Biochemist: The target is the type IX secretion system protein PorQ, from Bacteroidota.

Target sequence: MKKVSLYFVLFLSFISIKAQVGGNTNFRFLDIPMTSRAAGVGGTNMSVWGDDINLVHSNPALLNKYMHKQVAGNYCNYVSNMNFGYLAHARNFEKAGIFGASFNFFNYGKFKGYDELGNETRTFKANDYSLNLNYSIHLPEDTSFNLGICVKTILSQYEAYTAFANAFDLGATYHTKKNFVISLVAKNVGKVWKEFTPTSPMELPSNVQLGISKKLSKAPIRLIFVYDNLLKWNMKYVSPIDTAGQSNPFDTNKEPEDSTKFQKFSKRFGSNTDNFFRHMSFGTELSLSKNFMVMLGYNYRRQREFTLPERRGANGLCFGFLVKVKKFQFTYSYNKMAFAGGSSILGLTYKL

Starting minibinder sequence: MVEKFEKYMKEHVEALKKFGEENPEASPDQLLLLFFIGFLIVLNKADDPDDPQDEPEPEMFRKILEKFGMFFEEFKEFLERRR

Backbone model:
């Protein structure tokens, strides 16, 4: 009996360690905000109801008939040789309902290897692709409730190796006439059918998100709140650079003082609130006219996970704008990243 | 709207504190999640299109944020005492 208990405890410890390390899943491009509008409000707009096909990327339950005949493209020249893009289209079929199709890719570019003498040795290439099909319905009894599914076929390429997976997203959205929206999304649930090598297990970045938004009736302001990784409560991240100098993230070490007011604000809340805020993103949309909108966002986890001690600043801040001109919608957003500076996502949507 | 928000938010925070006392197994993260969910629910209840607009939009929103801050500090203190 005690020997069996010991083996189970050791086994559970291995599982717990892997789970607590988190973020070591594969296919990480599935976590990137591929639309300019989502990036502008903190990374996801999964709780925003509207007629913009770009919303479907974050939540398949947002797909609706008002998106019929829209075509959208989003592009980012990310860092160095990296880039990513997202294409989407939706069609309403009178008997079958509203369907969406989308394609996203991440080109990691070419990276050069160096030997210990600084000589260039070889170039590395990688690409990720996903082809997505979306379908949604509203409940017959109450059109305030939408359900949606996204089915994904995912291909990852690294040098001569390939990996292949299928996944799905399931969304549920409640939206009211007062512009109050609640959404729940399970993302990237599925199976990896082929790994890069038989000895290298790969996992999909599965995730459950809860989102709420409210557009005020007396002000042109929409508040957006998203709680990420709902089923994973411990999200603390320790930078490899912070730990390489024998620093303990729980000790007061010699790191440069973080001079941002927000980071001082976070420390005031203590460790319980720090873990909570790592799940959270905030966004706001300011409708300055019917054809012009400004976006602001903040993602607490993105600030902590991408900030080097030496390069602190307004990491995790997002902003953008959206302009409608006739059948065109242009979107721009900017995200500040610690290692690469900022990245800009350009979006164009056309209604056929 | 500010007055309705304060009333409803006070009721929410008091109910949430009682829930936290009655359910010691609820983690601080779970209680914080309920606090923020409740904030937007309360904001929706307080936002009535039929009510008269008595204040400029920026001043109304500023007062809401101030009241939210007060309730958040009150709830943070509750979580610290709860251990």
């Amino acid at each position: 009996m005690k020997k069996v208990s010991l083996y189970f405890v050791l086994f559970l410890s291995f599982i717990s360690i892997k789970a607590q390390v988190g973020g070591n899943t594969n296919f990480r491009f599935l976590d990137i905000p591929m639309t300019s509008r989502a990036a502008g409000v903190g990374g996801t707009n999964m709780s925003v109801w509207g007629d913009d096909i770009n919303l479907v990327h974050s939540n398949p339950a947002l797909l609706n008939k008002y998106m019929h005949k829209q075509v959208a493209g989003n592009y980012c020249n990310y860092v160095s040789n990296m880039n990513f893009g997202y294409l989407a289209h939706a069609r309403n079929f009178e008997k079958a309902g509203i369907f969406g199709a989308s394609f996203n890719f991440f080109n990691y570019g070419k990276f050069k290897g160096y030997d210990e003498l600084g000589n260039e040795t070889r170039t590395f290439k990688a690409n990720d692709y996903s082809l997505n099909l979306n379908y949604s319905i509203h409940l017959p009894e109450d059109t305030s409730f939408n359900l949606g599914i996204c089915v994904k076929t995912i291909l990852s390429q690294y040098e001569a190796y390939t990996a292949f997976a299928n996944a799905f997203d399931l969304g549920a959205t409640y939206h009211t006439k007062k512009n109050f929206v609640i959404s729940l999304v399970a993302k990237n649930v599925g199976k990896v059918w082929k790994e890069f090598t038989p000895t290298s297990p790969m996992e999909l970045p599965s995730n459950v998100q809860l989102g709420i938004s409210k557009k005020l009736s007396k002000a042109p302001i929409r508040l957006i709140f998203v709680y990420d990784n709902l089923l994973k409560w411990n999200m603390k991240y320790v930078s490899p650079i912070d730990t390489a100098g024998q620093s303990n993230p729980f000790d007061t070490n010699k790191e440069p003082e973080d001079s941002t007011k927000f980071q001082k604000f976070s420390k005031r809340f203590g460790s319980n609130t720090d873990n909570f805020f790592r799940h959270m993103s905030f966004g706001t949309e300011l409708s300055l006219s019917k054809n012009f909108m400004v976006m602001l966002g903040y993602n607490y986890r993105r600030q902590r996970e991408f900030t080097l001690p030496e390069r602190r600043g307004a990491n995790g801040l997002c902003f953008g704008f959206l302009v409608k001109v006739k059948k065109f919608q242009f979107t721009y957003s900017y995200n500040k990243m610690a290692f690469a500076g900022g990245s800009s996502i350009l979006g164009l949507t056309y209604k056929l | 709207m500010v007055e309705k928000f304060e009333k409803y938010m006070k009721e929410h925070v008091e109910a949430l504190k009682k829930f936290g006392e009655e359910n010691p197994e609820a983690s601080p993260d779970q209680l914080l999640l309920l606090f923020f969910i409740g904030f937007l629910i309360v904001l929706n209840k307080a936002d009535d299109p039929d009510d008269p607009q008595d204040e400029p939009e920026p001043e109304m929103f500023r007062k809401i944020l101030e009241k939210f801050g007060m309730f958040f500090e009150e709830f943070k203190e509750f979580l610290e005492r709860r251990r």

Structural biologist: The structures and outcomes here are predictions, not measurements, and real binding may differ.

Biochemist: With the starting design as the reference, what does the binder mutation D47W do?

Structural biologist: Predicted binding is far weaker. In the reference, the binder's loop residue Asp47 forms a salt bridge with the target's Lys214, lies against Leu216, and hydrogen-bonds to both the side chain and the backbone of Ser217. It also makes a backbone hydrogen bond with the target's Lys178. The tryptophan candidate cannot be placed reliably, so its contacts are unknown, but a bulky, neutral ring probably cannot replace a small carboxylate in this polar network.

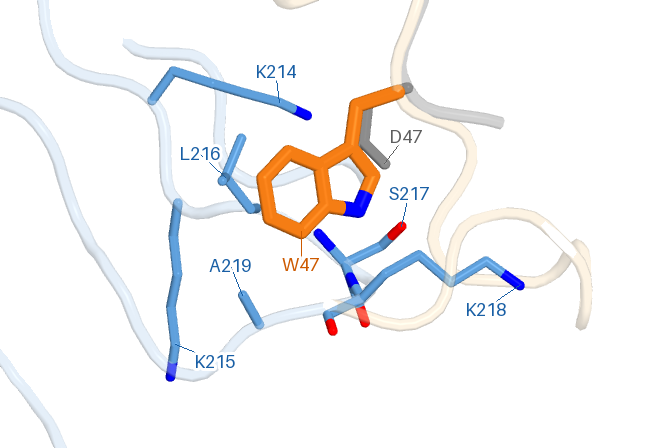
D47W is overlaid on the reference pose near the target's Lys214, Leu216 and Ser217, with the old side chain gray, the new one orange and target residues blue. Here and below, any dashes link polar atoms that lie close in one sampled model; the description keeps to bonds found in a majority of the models.

Biochemist: What about M1V, at the binder's amino terminus?

Structural biologist: Predicted affinity is essentially unchanged. The binder's Met1 only grazes the target's Leu216, and valine makes no lasting contact. Elsewhere, the binder's Leu40 and Leu79 pick up contacts with the target's Ser213 and Phe269, respectively, without evident benefit. The reference keeps Met1.

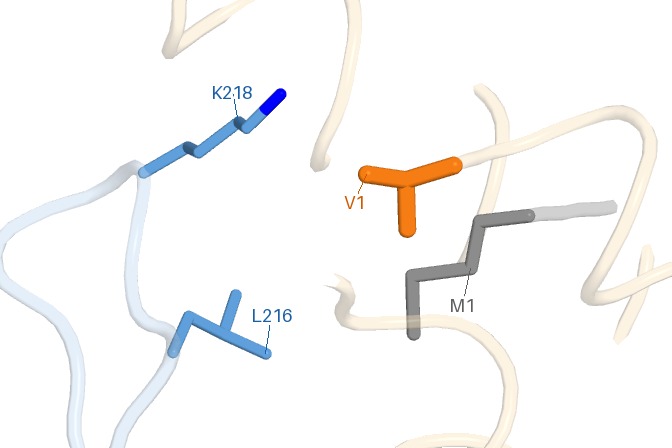
M1V is shown with the target's Leu216 and Lys218.

Biochemist: Back at position 47, how does D47N fare?

Structural biologist: It brings a large predicted loss. This candidate has no dependable placement either. Asparagine is about the size of aspartate and can still form hydrogen bonds, but it lacks the charge for a salt bridge with the target's Lys214. Taken with D47W, that suggests the negative charge matters and a good steric fit is not enough. Asp47 stays.

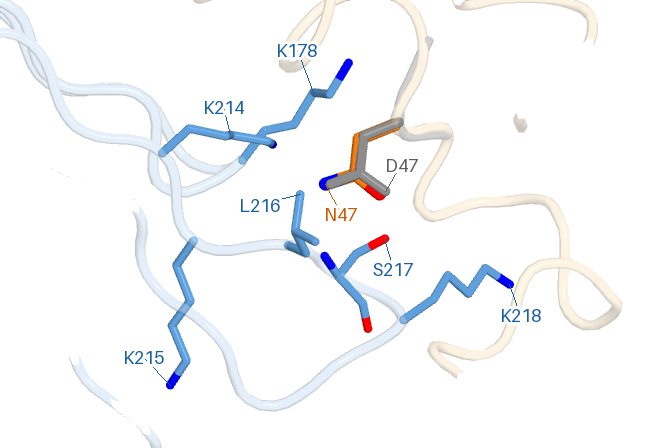
D47N is superimposed on the reference pose beside the target's Lys178, Lys214 and Ser217.

Biochemist: What happens with L40Y, in the binder's second helix?

Structural biologist: The modelled interaction gets weaker. The binder's Leu40 rests against Ile212, a hydrophobic residue on a target strand. With tyrosine, the binding arrangement is uncertain. A rigid ring with a polar hydroxyl may fit poorly where the helix meets this greasy surface, though that is an inference. The mutation is dropped.

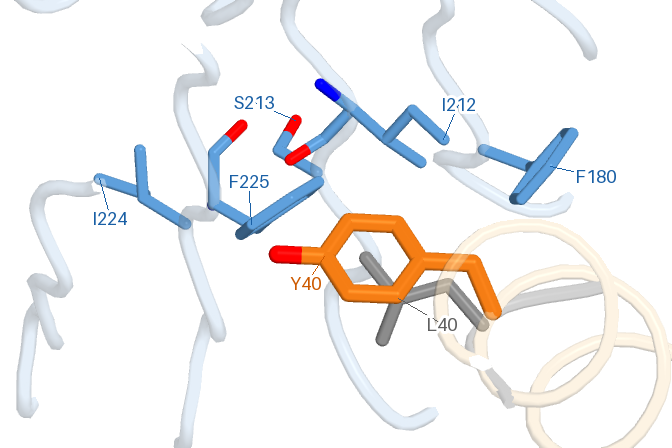
L40Y is laid onto the reference pose among the target's Phe180, Ile212, Ser213 and Phe225.

Biochemist: And L33F, along the same helix?

Structural biologist: Predicted affinity falls. The binder's Leu33 sits against the aromatic strand residues Phe225 and Tyr227 of the target. Another ring might seem a natural partner, but the phenylalanine candidate yields no trustworthy pose. The site may suit leucine's smaller, branched shape better, and the reference keeps it.

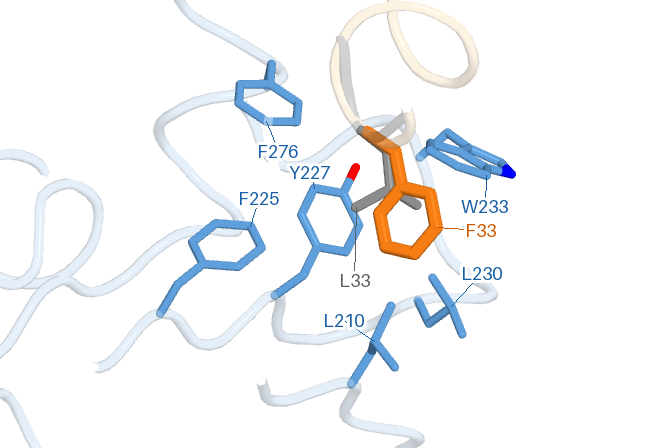
L33F is overlaid on the reference pose near the target's Phe225, Tyr227 and Trp233.

Biochemist: How does Q53H, in the loop after that helix, compare?

Structural biologist: Predicted binding is about the same. The binder's Gln53 leans on the target's Lys218, whereas histidine has no persistent partner. That contact therefore seems to contribute little. The reference is unchanged.

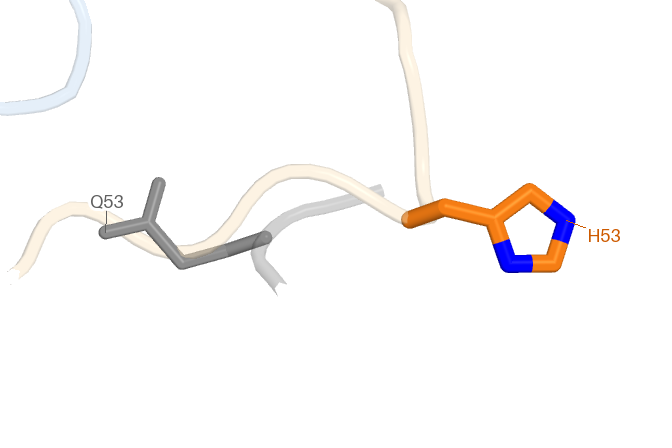
Q53H is shown with the reference binder laid onto the candidate's pose and no target residue close enough to draw.

Biochemist: What about P52Y, next door?

Structural biologist: There is no clear predicted gain or loss. The binder's Pro52 just brushes the target's Lys218, and tyrosine finds no stable contact despite its size. This position appears peripheral, and the mutation is not carried forward.

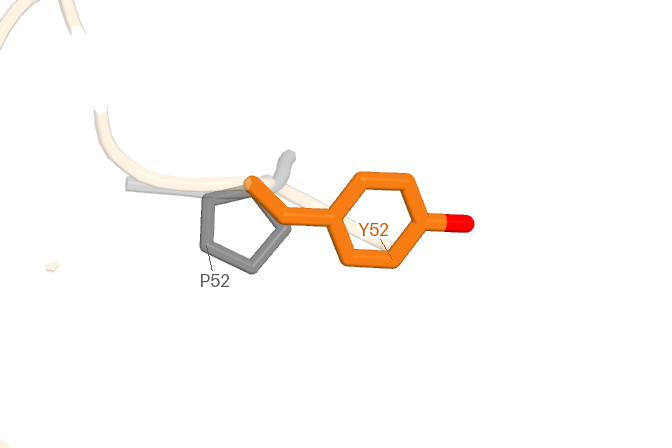
P52Y is shown in close-up, with no target residue near enough to appear.

Biochemist: Moving to the binder's third helix, what does K76M do?

Structural biologist: Predicted binding is far stronger. The binder's Lys76 lies against the target's Phe269 and hydrogen-bonds to the backbone of Arg268. Methionine gives up that bond but keeps the contact with the ring, which the binder's Glu80 now touches too. A flexible, nonpolar side chain plausibly suits an aromatic neighbour better, since it avoids the cost of partly shielding a charge from water. This candidate becomes the reference.

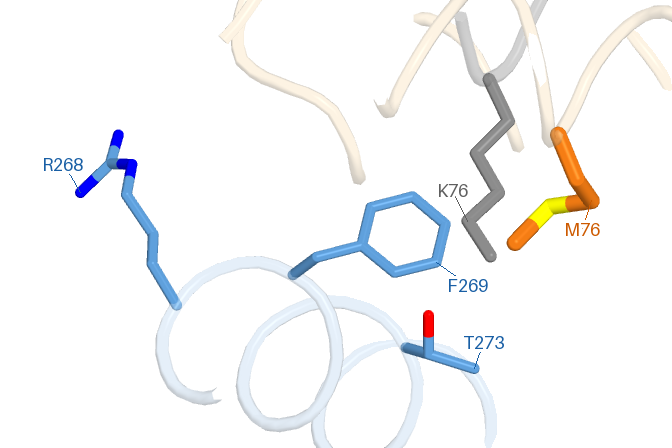
K76M is shown with the target's Arg268, Phe269 and Thr273.

Biochemist: On that background, what comes of L33W together with M76L?

Structural biologist: Predicted affinity falls sharply. In the reference, the binder's Leu33 touches the target's Phe225, Tyr227 and Trp233. Tryptophan keeps Phe225 and Tyr227, loses Trp233, and reaches Leu210, Phe276 and Met280. The binder's Leu76 retains the target's Phe269 and adds Phe265. Meanwhile, the binder's Gln30, Phe36 and Ile37 lose their respective contacts with the target's Trp233, Met280 and Leu210.

So the large ring may win its contacts by displacing its neighbours, which would fit the L33F result. Neither mutation is tested alone, however, so the loss cannot be assigned to either. Both are dropped.

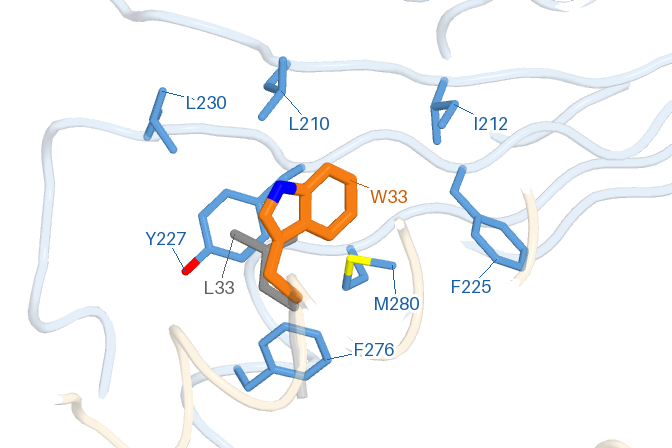
L33W is shown among the target's Leu210, Phe225, Tyr227, Phe276 and Met280.

Biochemist: What about pairing D47N with F61L?

Structural biologist: The modelled interaction gets much weaker. This candidate cannot be positioned with confidence. It removes the charge that pairs with the target's Lys214, and it shrinks the binder's Phe61, which extends from the third helix to the target's hydrophobic Leu216, Ile221 and Leu223. D47N alone gives a large predicted loss in the starting design and could account for this one, so the effect of F61L remains unknown. The reference stands.

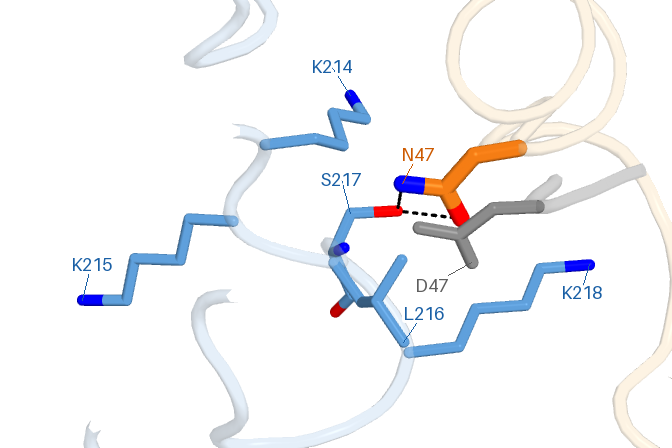
D47N is shown beside the target's Lys214, Leu216, Ser217 and Lys218.

Biochemist: How do L79M and R81Y fare together, near the end of the third helix?

Structural biologist: Predicted affinity holds roughly level. The binder's Leu79 has only a glancing contact with the target's Phe269, and methionine has no consistent one. At binder position 81, neither arginine nor tyrosine engages the target steadily. Both sites seem too marginal to matter much, and neither mutation is kept.

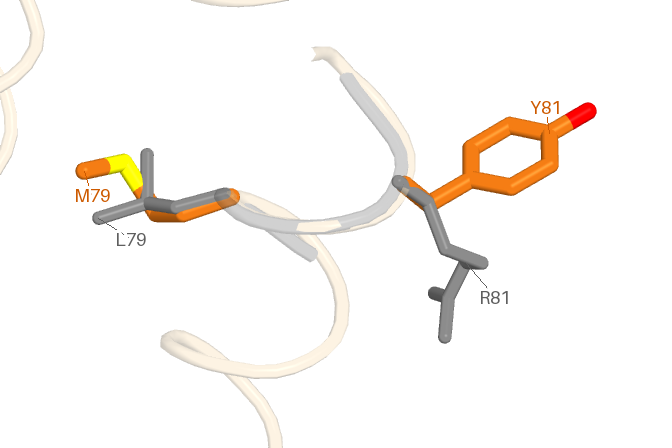
L79M and R81Y are shown with the reference binder laid onto the candidate's pose and no target residue within drawing range.

Biochemist: And L32M, in the second helix?

Structural biologist: The modelled interaction is about as strong as before. The binder's Leu32 rests on Phe276 in a target helix, and methionine does the same. These similarly sized nonpolar side chains appear interchangeable here. The reference keeps leucine.

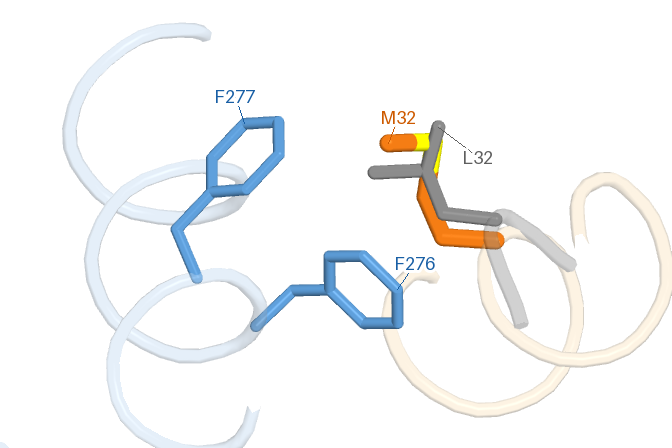
L32M is shown next to the target's Phe276 and Phe277.

Biochemist: What does L40M combined with D51E give?

Structural biologist: It gives a predicted gain. In the current reference, the binder's Leu40 touches the target's Ile212 and Leu223. Methionine keeps both and extends along the strand to Ser213 and Lys214. In the binder's loop, Glu51 makes the same backbone hydrogen bond with the target's Lys218 as Asp51 does. Elsewhere, the binder's Pro49 gains contact with the target's Lys178, while the binder's Phe39 and Glu80 lose the target's Leu223 and Phe269, respectively.

Flexible methionine may follow this surface in a way that rigid tyrosine cannot, but nothing separates its contribution from that of D51E. Both mutations enter the reference.

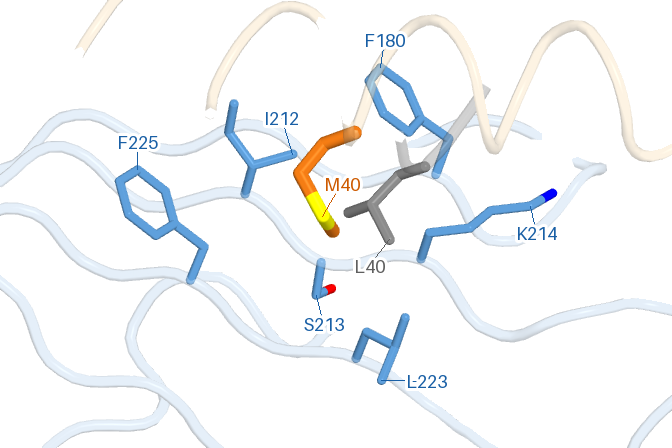
L40M is shown with the target's Ile212, Ser213, Lys214 and Leu223.

Biochemist: What about E57Y, in the third helix?

Structural biologist: Predicted affinity rises. The binder's Glu57 lies against Lys218 and Ala219 in a target loop, with no salt bridge evident. Tyrosine covers Ala219 and Pro220 instead. Aromatic rings often stack well on proline, so this small nonpolar patch probably suits tyrosine better than a carboxylate. The binder's Met40 also trades the target's Lys214 for Phe225, and the binder's Met60 loses contact with the target's Lys218. This candidate becomes the reference.

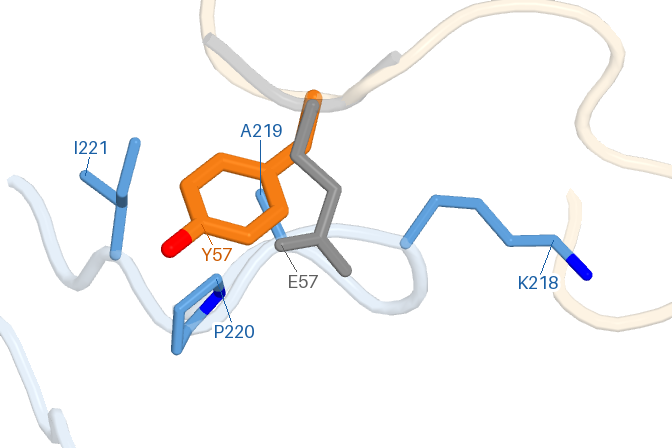
E57Y is shown beside the target's Lys218, Ala219, Pro220 and Ile221.

Biochemist: Which candidate ranks best overall?

Structural biologist: The one carrying L40M, D51E, E57Y and K76M. Its predicted binding is far stronger than the starting design's, and its interface is modelled with confidence.

Its sequence is: MVEKFEKYMKEHVEALKKFGEENPEASPDQLLLLFFIGFMIVLNKADDPDEPQDEPYPEMFRKILEKFGMFFEEFMEFLERRR

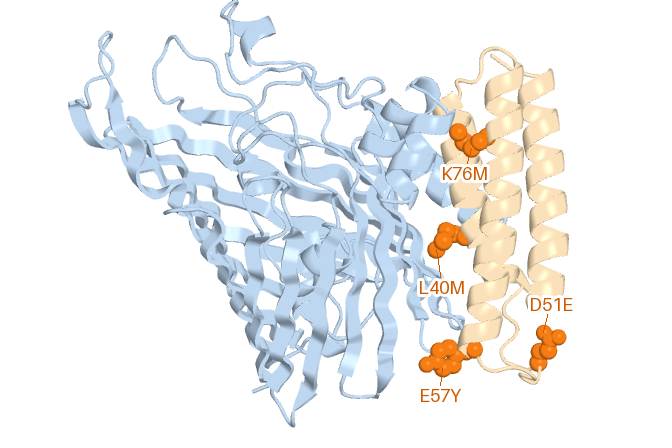
The whole final complex is shown with the target pale blue, the binder pale orange and the side chains that differ from the start as orange spheres.

Biochemist: So what does this target want from a binder?

Structural biologist: The predictions favor a hydrophobic helix face laid across the target's strands. The binder's Leu33, Phe36, Ile37 and Met40 cover the target's Leu210, Ile212, Leu223, Phe225 and Tyr227. Leucine is favored at binder position 33, and methionine at 40, at least alongside Glu51. Position 32 accepts either leucine or methionine against the target's Phe276.

Beside that face, they favor a polar anchor, with the binder's negatively charged Asp47 engaging the target's Lys214 and Ser217, and the binder's Asn44 also bonding to that lysine. On the binder's third helix, they favor tyrosine at 57 against the target's Ala219 and Pro220, and methionine at 76 against Phe269, while the binder's Phe61 covers the target's Leu216, Ile221 and Leu223.

The mutations tried at binder positions 1, 52, 53, 79 and 81 make little predicted difference. The choices to avoid, going by the predictions, are aromatic rings at 33 or 40, lysine at 76 and, above all, loss of the carboxylate at 47.